The target is RNA polymerase subunit sigma-70, and the sequence used here may be one domain of it: MTEKTKDFTKTKKYKSIRQDLLDQLERNGTCGEHYTDLVHDYMDLWVEKKLLSEDIRVRGVTVTYNNGGGQSGVKKNDSIQEKIRVSQQMLNILNALGIKPAQEADDDDEL
The binder is a nanobody, and its starting sequence is: QVQLQESGGGSVQPGGSLTLSCAASGYDFNILAMGWFRQAPGKENEGVAAIVKGLGTTTYADSVKGRFTISRDNAKDTVYLRMNSLKPEDTAIYYCASFRGPPLDTSVAVYWGQGTQVTVSS

Modelled complex:
């Protein structure tokens, strides 16, 4: 019996984020295939972040290791540190694209 | 399915250099990293070096740090291991592997190559 694996590139969330980034570039007049390549890089990292999160969920924050059947021990799941690096690079790409990470959503802050 | 094909092995004198390559074909969206293991005669598999797909984060075994460099060419789905300052202790069959996670742990490796022999002798 084979368990199915999730392809995050087929999700509505993936497609929505990618299209939102492309739409913002067009509205800002940001031209050049290097910007489109950066969107592609961002989406690859988004998928990688999801996979790292899944590994952490499945294996936990500490993992056992085995040196080919000789020695074993416990260590921090390396996916945690890598996820932090991926998240930072995703933010760096947004900055390079001229896209703010987040804005307050309440345009009607006044009475 | 992913198929991994190693090349670049051979014989070299101590202090010499070799570059191994591993070409991947096929597709698996769950693969996060590629890397190299080696097995010397009469010894267990040892993780050598790995590179994470997205950021290119590298890890190395202590025994090869400073001598070996792992790199990748994303356009060709190819990973390279440049081995400098080779020692007789580096003699082994070198296997390319791909992983679900970044650690050099055989329990997370999903695909393996057939192996390529590296021999370091005077």
């Amino acid at each position: 019996m084979t368990e199915k694996t999730k392809d995050f590139t087929k999700t509505k969330k993936y497609k929505s984020i990618r299209q939102d980034l492309l739409d913002q570039l067009e509205r800002n007049g940001t031209c050049g295939e290097h910007y489109t390549d950066l969107v592609h890089d961002y989406m690859d990292l988004w998928v990688e972040k999801k996979l790292l999160s899944e590994d952490i969920r499945v294996r936990g924050v500490t993992v056992t290791y085995n040196n080919g059947g000789g020695q074993s021990g416990v260590k921090k799941n390396d996916s945690i540190q890598e996820k932090i690096r991926v998240s930072q690079q995703m933010l760096n790409i947004l900055n390079a694209l001229g896209i703010k990470p987040a804005q307050e959503a309440d345009d009607d802050d006044e009475l | 399915q992913v198929q991994l094909q190693e090349s670049g092995g051979g014989s070299v004198q101590p202090g010499g250099s070799l570059t191994l390559s591993c070409a991947a074909s096929g597709y698996d969206f769950n693969i996060l990293a590629m890397g190299w293991f080696r097995q010397a005669p009469g010894k267990e598999n040892e993780g050598v070096a790995a590179i994470v797909k997205g950021l290119g984060t590298t890890t190395y075994a202590d025994s090869v740090k400073g001598r070996f460099t792992i790199s990748r060419d994303n356009a060709k789905d190819t990973v390279y291991l440049r081995m400098n300052s080779l020692k007789p202790e580096d003699t082994a069959i070198y296997y390319c592997a791909s992983f679900r996670g970044p650690p050099l742990d055989t329990s997370v490796a999903v695909y393996w190559g057939q192996g390529t022999q590296v021999t370091v002798s005077s």
The structures, and every gain, loss or neutral result described below, are computed estimates rather than measurements. Residues are numbered sequentially along each chain.

The first variant carries L32I and P102K, made on the starting design, which serves as the first running best. It is predicted to bind far more weakly, so the start is kept. In the start, L32 in CDR1 packs against the target's L51 and L52, while P102 in CDR3 lies against the target's D78 and S79. Neither new side chain is placed reliably by the model. Lysine's positive charge should suit D78, so the contacts do not explain the loss.

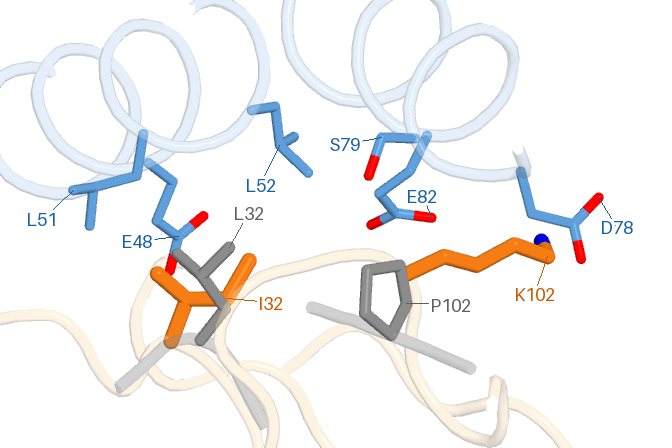
Close-up of L32I and P102K, with the old side chains in gray, the new ones in orange and the target's residues, including L51, L52, D78 and S79, in blue. In every panel, a dashed line is a polar contact in that particular model; the text goes by what most predictions agree on, which may be fewer bonds.

The next variant pairs L32I with V52G. Predicted affinity decreases, and the running best is unchanged. V52, in CDR2, packs on the target's E82 in the running best. Glycine has no side chain to replace that contact, which may account for some of the loss. The positions of both new residues are uncertain, however, and the two mutations are not separated.

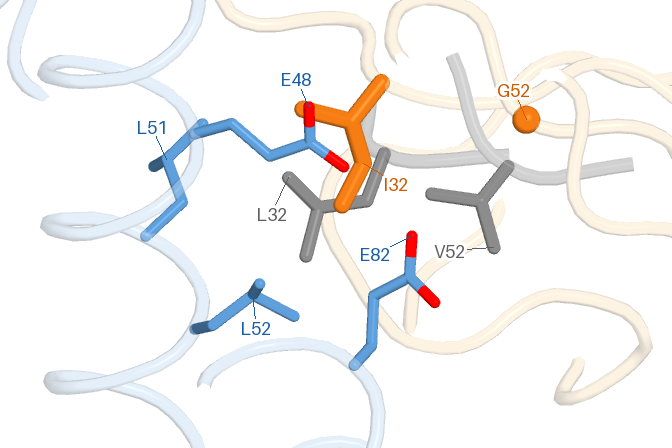
Close-up of L32I and V52G, with the target's L51, L52 and E82.

F29Y and L32V, both in CDR1, come next. Together they are predicted to be tolerated, with affinity about the same, and the running best stays as it was. F29 packs on the target's T5, K6 and D7; Y29 keeps all three contacts and adds a side-chain hydrogen bond to the backbone of T5. V32 packs on the target's E48 instead of L51 and L52. A gain at one position may offset a loss at the other, but the pair cannot show this.

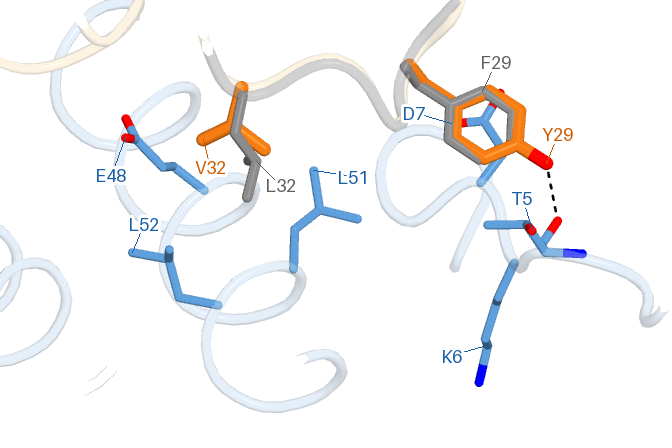
Close-up of F29Y and L32V, with the target's T5, K6, D7, E48, L51 and L52.

Another variant changes CDR2 twice, with V52I and T57V. The pair is predicted to be strongly damaging and is not carried forward. Both original residues meet the target's E82: V52 packs on it, and T57 hydrogen-bonds to it. Valine's side chain cannot form a hydrogen bond, so losing that polar contact is a likely contributor. Neither replacement has a dependable modelled position, and the part played by V52I is unknown.

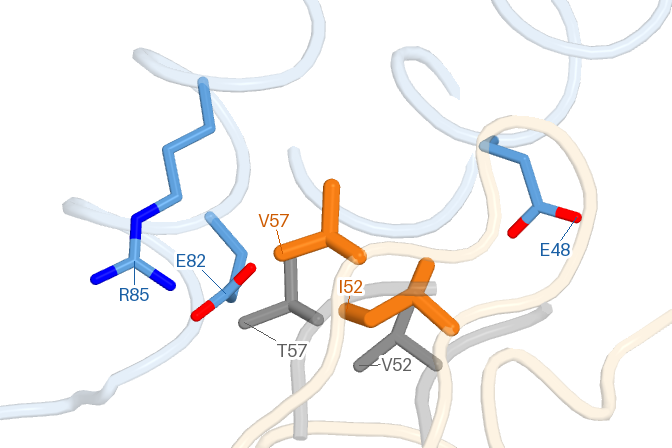
Close-up of V52I and T57V, with the target's E48, E82 and R85.

N30R and L32N return to CDR1. This variant is predicted to bind more weakly, leaving the running best in place. N30 hydrogen-bonds to the target's T5 and packs on it, while L32 sits on the leucine pair L51 and L52. Asparagine is polar and poorly matched to two leucines, which probably contributes. The model does not settle where either new side chain goes, so the effect of the arginine stays open.

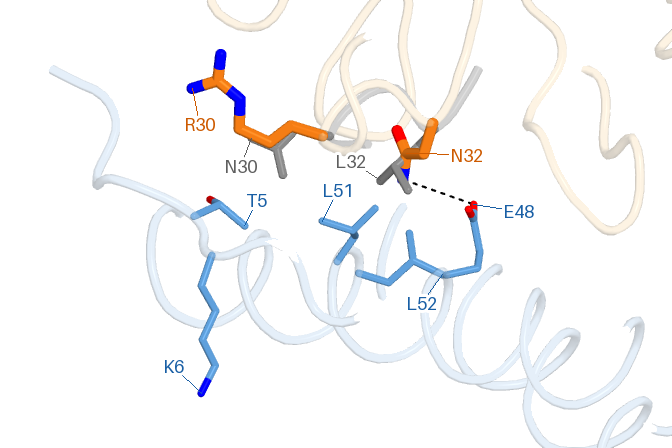
Close-up of N30R and L32N, with the target's T5, K6, E48, L51 and L52.

In the following variant, L32W in CDR1 is joined by G54S in CDR2. Predicted affinity decreases sharply, and the running best holds. Tryptophan is much bulkier than leucine and may not fit beside the target's L51 and L52. G54 makes only slight contact with the target's L45 and E48. No trustworthy placement emerges for W32 or S54, so this explanation is tentative.

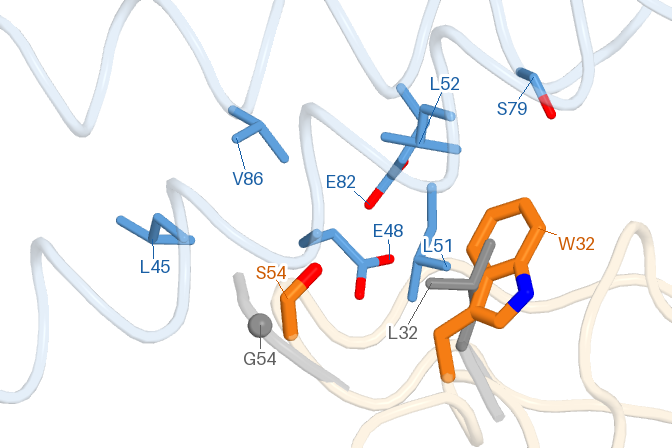
Close-up of L32W and G54S, with the target's L45, E48, L51 and L52.

G101A and T106L both fall in CDR3. This variant is predicted to bind far more tightly and becomes the running best. Neither original residue has a lasting contact with the target. A101 now grazes the target's D55, R59 and S79, and L106 forms a backbone-to-backbone hydrogen bond with N66. Elsewhere, the backbones of the binder's N45 and G47 pair with those of the target's G69 and N67, and D105 packs on Y65. The added contacts along this strand plausibly drive the gain, though credit cannot be divided between the two mutations.

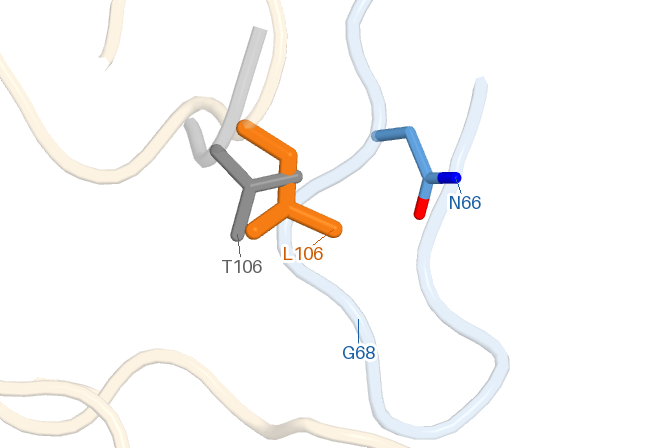
Close-up of T106L, with the target's N66 and G68.

On this new background, V52G is tested with P103D. The variant is predicted to be strongly damaging and is dropped. G52 has no steady contact with the target, so the packing of V52 on E82 is gone. D103 gains a salt bridge with the target's R59 but also places a negative charge near D78, where P103 had simply packed. Lost packing and charge repulsion are both plausible causes, and the new salt bridge evidently does not compensate.

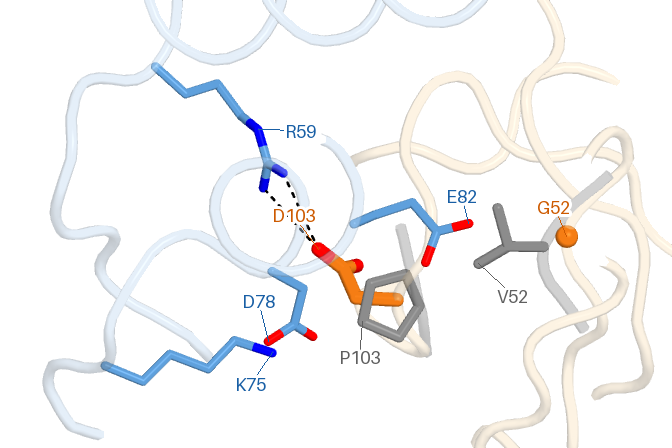
Close-up of V52G and P103D, with the target's R59, D78 and E82.

G54L in CDR2 and S107E in CDR3 form the next pair. Together they are predicted to be advantageous, and both are carried forward. Where G54 only grazes the target, L54 packs on D44, L45 and E48; this added nonpolar surface is a reasonable source of the gain. E107 makes a light contact with T64. Other changes accompany them: the binder's R100 forms a salt bridge with D55, F29 reaches L51, and the backbone of G47 hydrogen-bonds to Q71, while P103 loses its packing on D78.

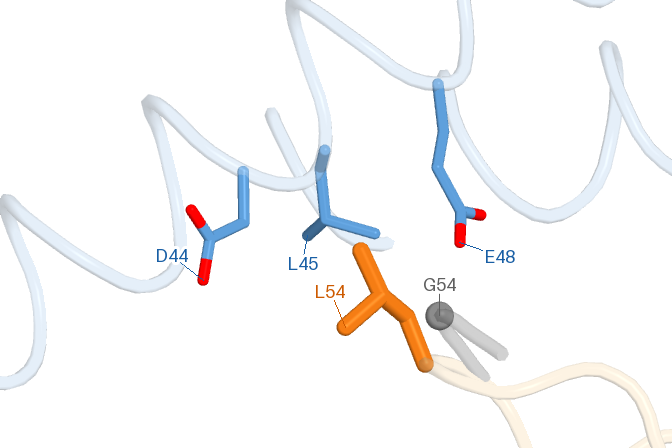
Close-up of G54L, with the target's D44, L45 and E48.

F29S and L32I now alter CDR1 together. Predicted affinity increases again, and this variant replaces the running best. F29 had packed on the target's T5, K6, D7 and L51; S29 gives up that packing for a hydrogen bond to D7. I32 keeps L32's contacts with E48, L51 and L52, and the neighboring N30 now packs on L51. A small polar residue may suit the charged D7 better than an aromatic one, but the two mutations are not tested apart.

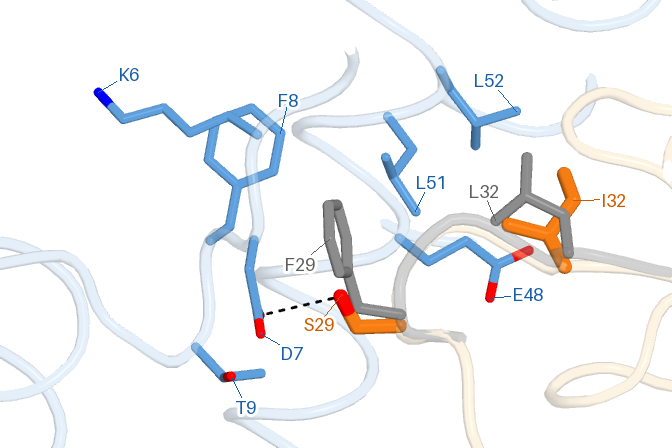
Close-up of F29S and L32I, with the target's D7, E48, L51 and L52.

L55Y and R100Q are then introduced in CDR2 and CDR3. The result is predicted to be much weaker binding, and neither is kept. L55 packs on the target's L45, R85, V86 and Q89. R100 forms a salt bridge with D55, despite lying near the like-charged R59. Glutamine is uncharged and cannot maintain that salt bridge, a probable part of the loss. The model is unsure of both new side chains, so the tyrosine's share is unclear.

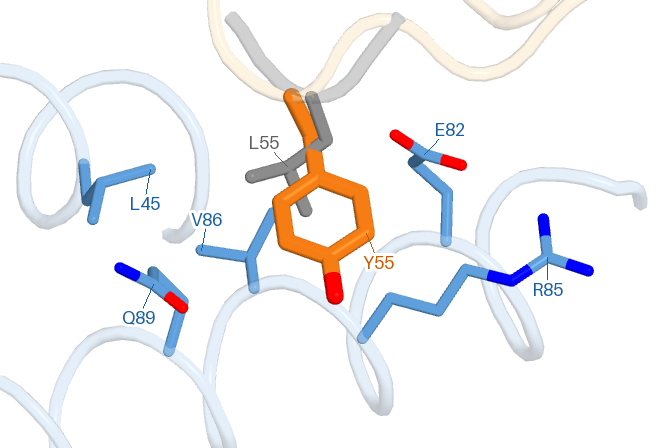
Close-up of L55Y, with the target's L45, E82, R85, V86 and Q89.

Y27G and L106G come as a pair of changes to glycine. Predicted affinity falls steeply, and the running best remains. Y27 only brushes the target's T9, whereas L106 packs on N67 and shares a backbone-to-backbone hydrogen bond with N66. G106 holds neither contact, and the binder's E44 also loses its contacts with G68 and G69. Removing the leucine side chain is the likelier cause, given how little Y27 touches.

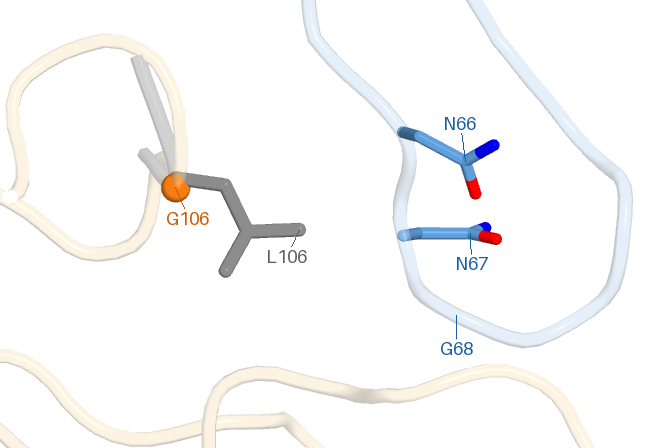
Close-up of L106G, with the target's N66, N67 and G68.

N30D and L55Y make up another variant. It is predicted to bind far more weakly and is set aside. Before the change, N30 packs on the target's T5 and L51, and L55 covers L45, R85, V86 and Q89. Tyrosine is larger and more polar than leucine, so it may fit this patch poorly. Aspartate also brings a charge close to L51. With both placements unclear, the loss cannot be assigned to either.

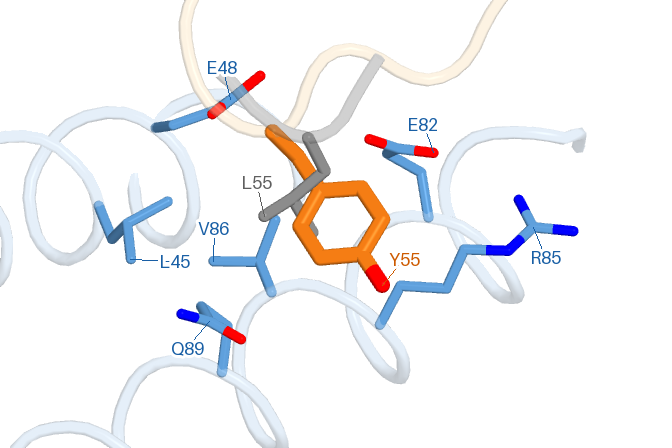
Close-up of L55Y, with the target's L45, R85, V86 and Q89.

With N30R and L54V, both changed positions already touch the target. The variant is predicted to be damaging, so the running best stands. R30 still packs on T5 but no longer on L51, and the smaller V54 keeps L45 and E48 but loses D44. The binder's E44 also drops its packing on G68 and G69, and V108 its packing on R59. Reduced packing fits the result, without showing which mutation matters more.

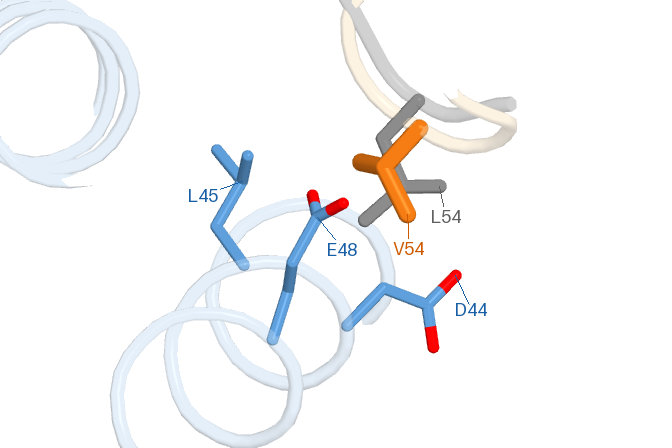
Close-up of L54V, with the target's D44, L45 and E48.

L106T and E107S put back the original CDR3 residues at these two positions. Predicted affinity decreases, and the reversal is rejected. T106 has no steady contact, losing L106's packing on N67 and its backbone pairing with N66. S107 still grazes R59 but not T64. E44's contacts with G68 and G69 weaken, and G47's backbone hydrogen bond to Q71 disappears. Leucine's larger nonpolar side chain probably helps hold this edge, although E107 may contribute too.

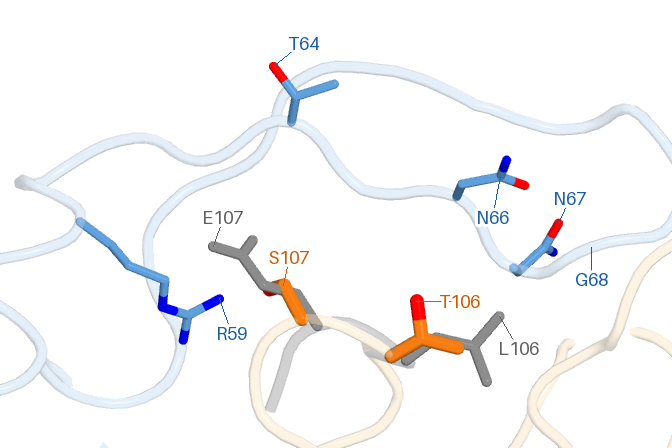
Close-up of L106T and E107S, with the target's R59, T64, N66 and N67.

S29T and L54E are made together on the same background. They are predicted to be strongly damaging, and the running best is retained. T29 packs on D7 but no longer hydrogen-bonds to it. E54 still packs on D44, L45 and E48, yet now sets a negative charge close to D44. Charge repulsion there is a plausible main cause, with an unknown share from S29T.

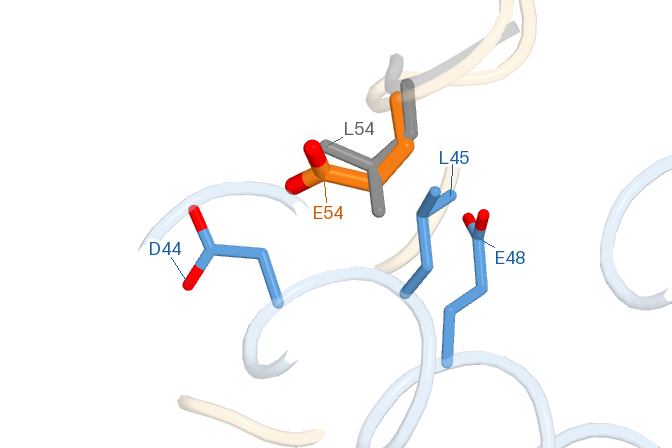
Close-up of L54E, with the target's D44, L45 and E48.

The overall best is therefore the variant that added F29S and L32I. It carries six mutations relative to the start, F29S, L32I, G54L, G101A, T106L and S107E, and is predicted to bind far more tightly than the starting design: QVQLQESGGGSVQPGGSLTLSCAASGYDSNIIAMGWFRQAPGKENEGVAAIVKLLGTTTYADSVKGRFTISRDNAKDTVYLRMNSLKPEDTAIYYCASFRAPPLDLEVAVYWGQGTQVTVSS

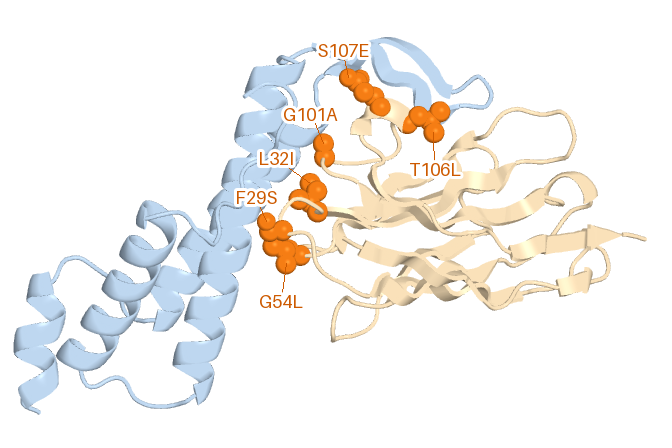
The whole final complex, with the target in pale blue, the binder in pale orange and the side chains that differ from the start as orange spheres.

The predictions favor a binder that matches three kinds of surface on this target. Around L45, L51, L52 and V86, they favor nonpolar side chains of moderate size. Position 32 accepts isoleucine in the best design, while asparagine and tryptophan appear only in weaker variants. Position 54 favors leucine over valine or glutamate, and L55 is best left alone, since both variants with tyrosine there do much worse.

Around the charged residues, complementary partners are favored: R100 for D55, D105 for R59, and T57 for E82. Added negative charge near D44 or D78 is best avoided. V52 also merits keeping, as every variant that changes it is predicted to be weaker. At position 29, both phenylalanine and tyrosine are workable, but serine, facing D7, appears in the best design.

Along the target's strand from N66 to Q71, the binder's N45, G47 and L106 pair through their backbones, supported by E44's side chain. Leucine at 106 is favored over threonine or glycine. Nearly all these lessons come from paired mutations, so each remains a likely preference, not an isolated effect.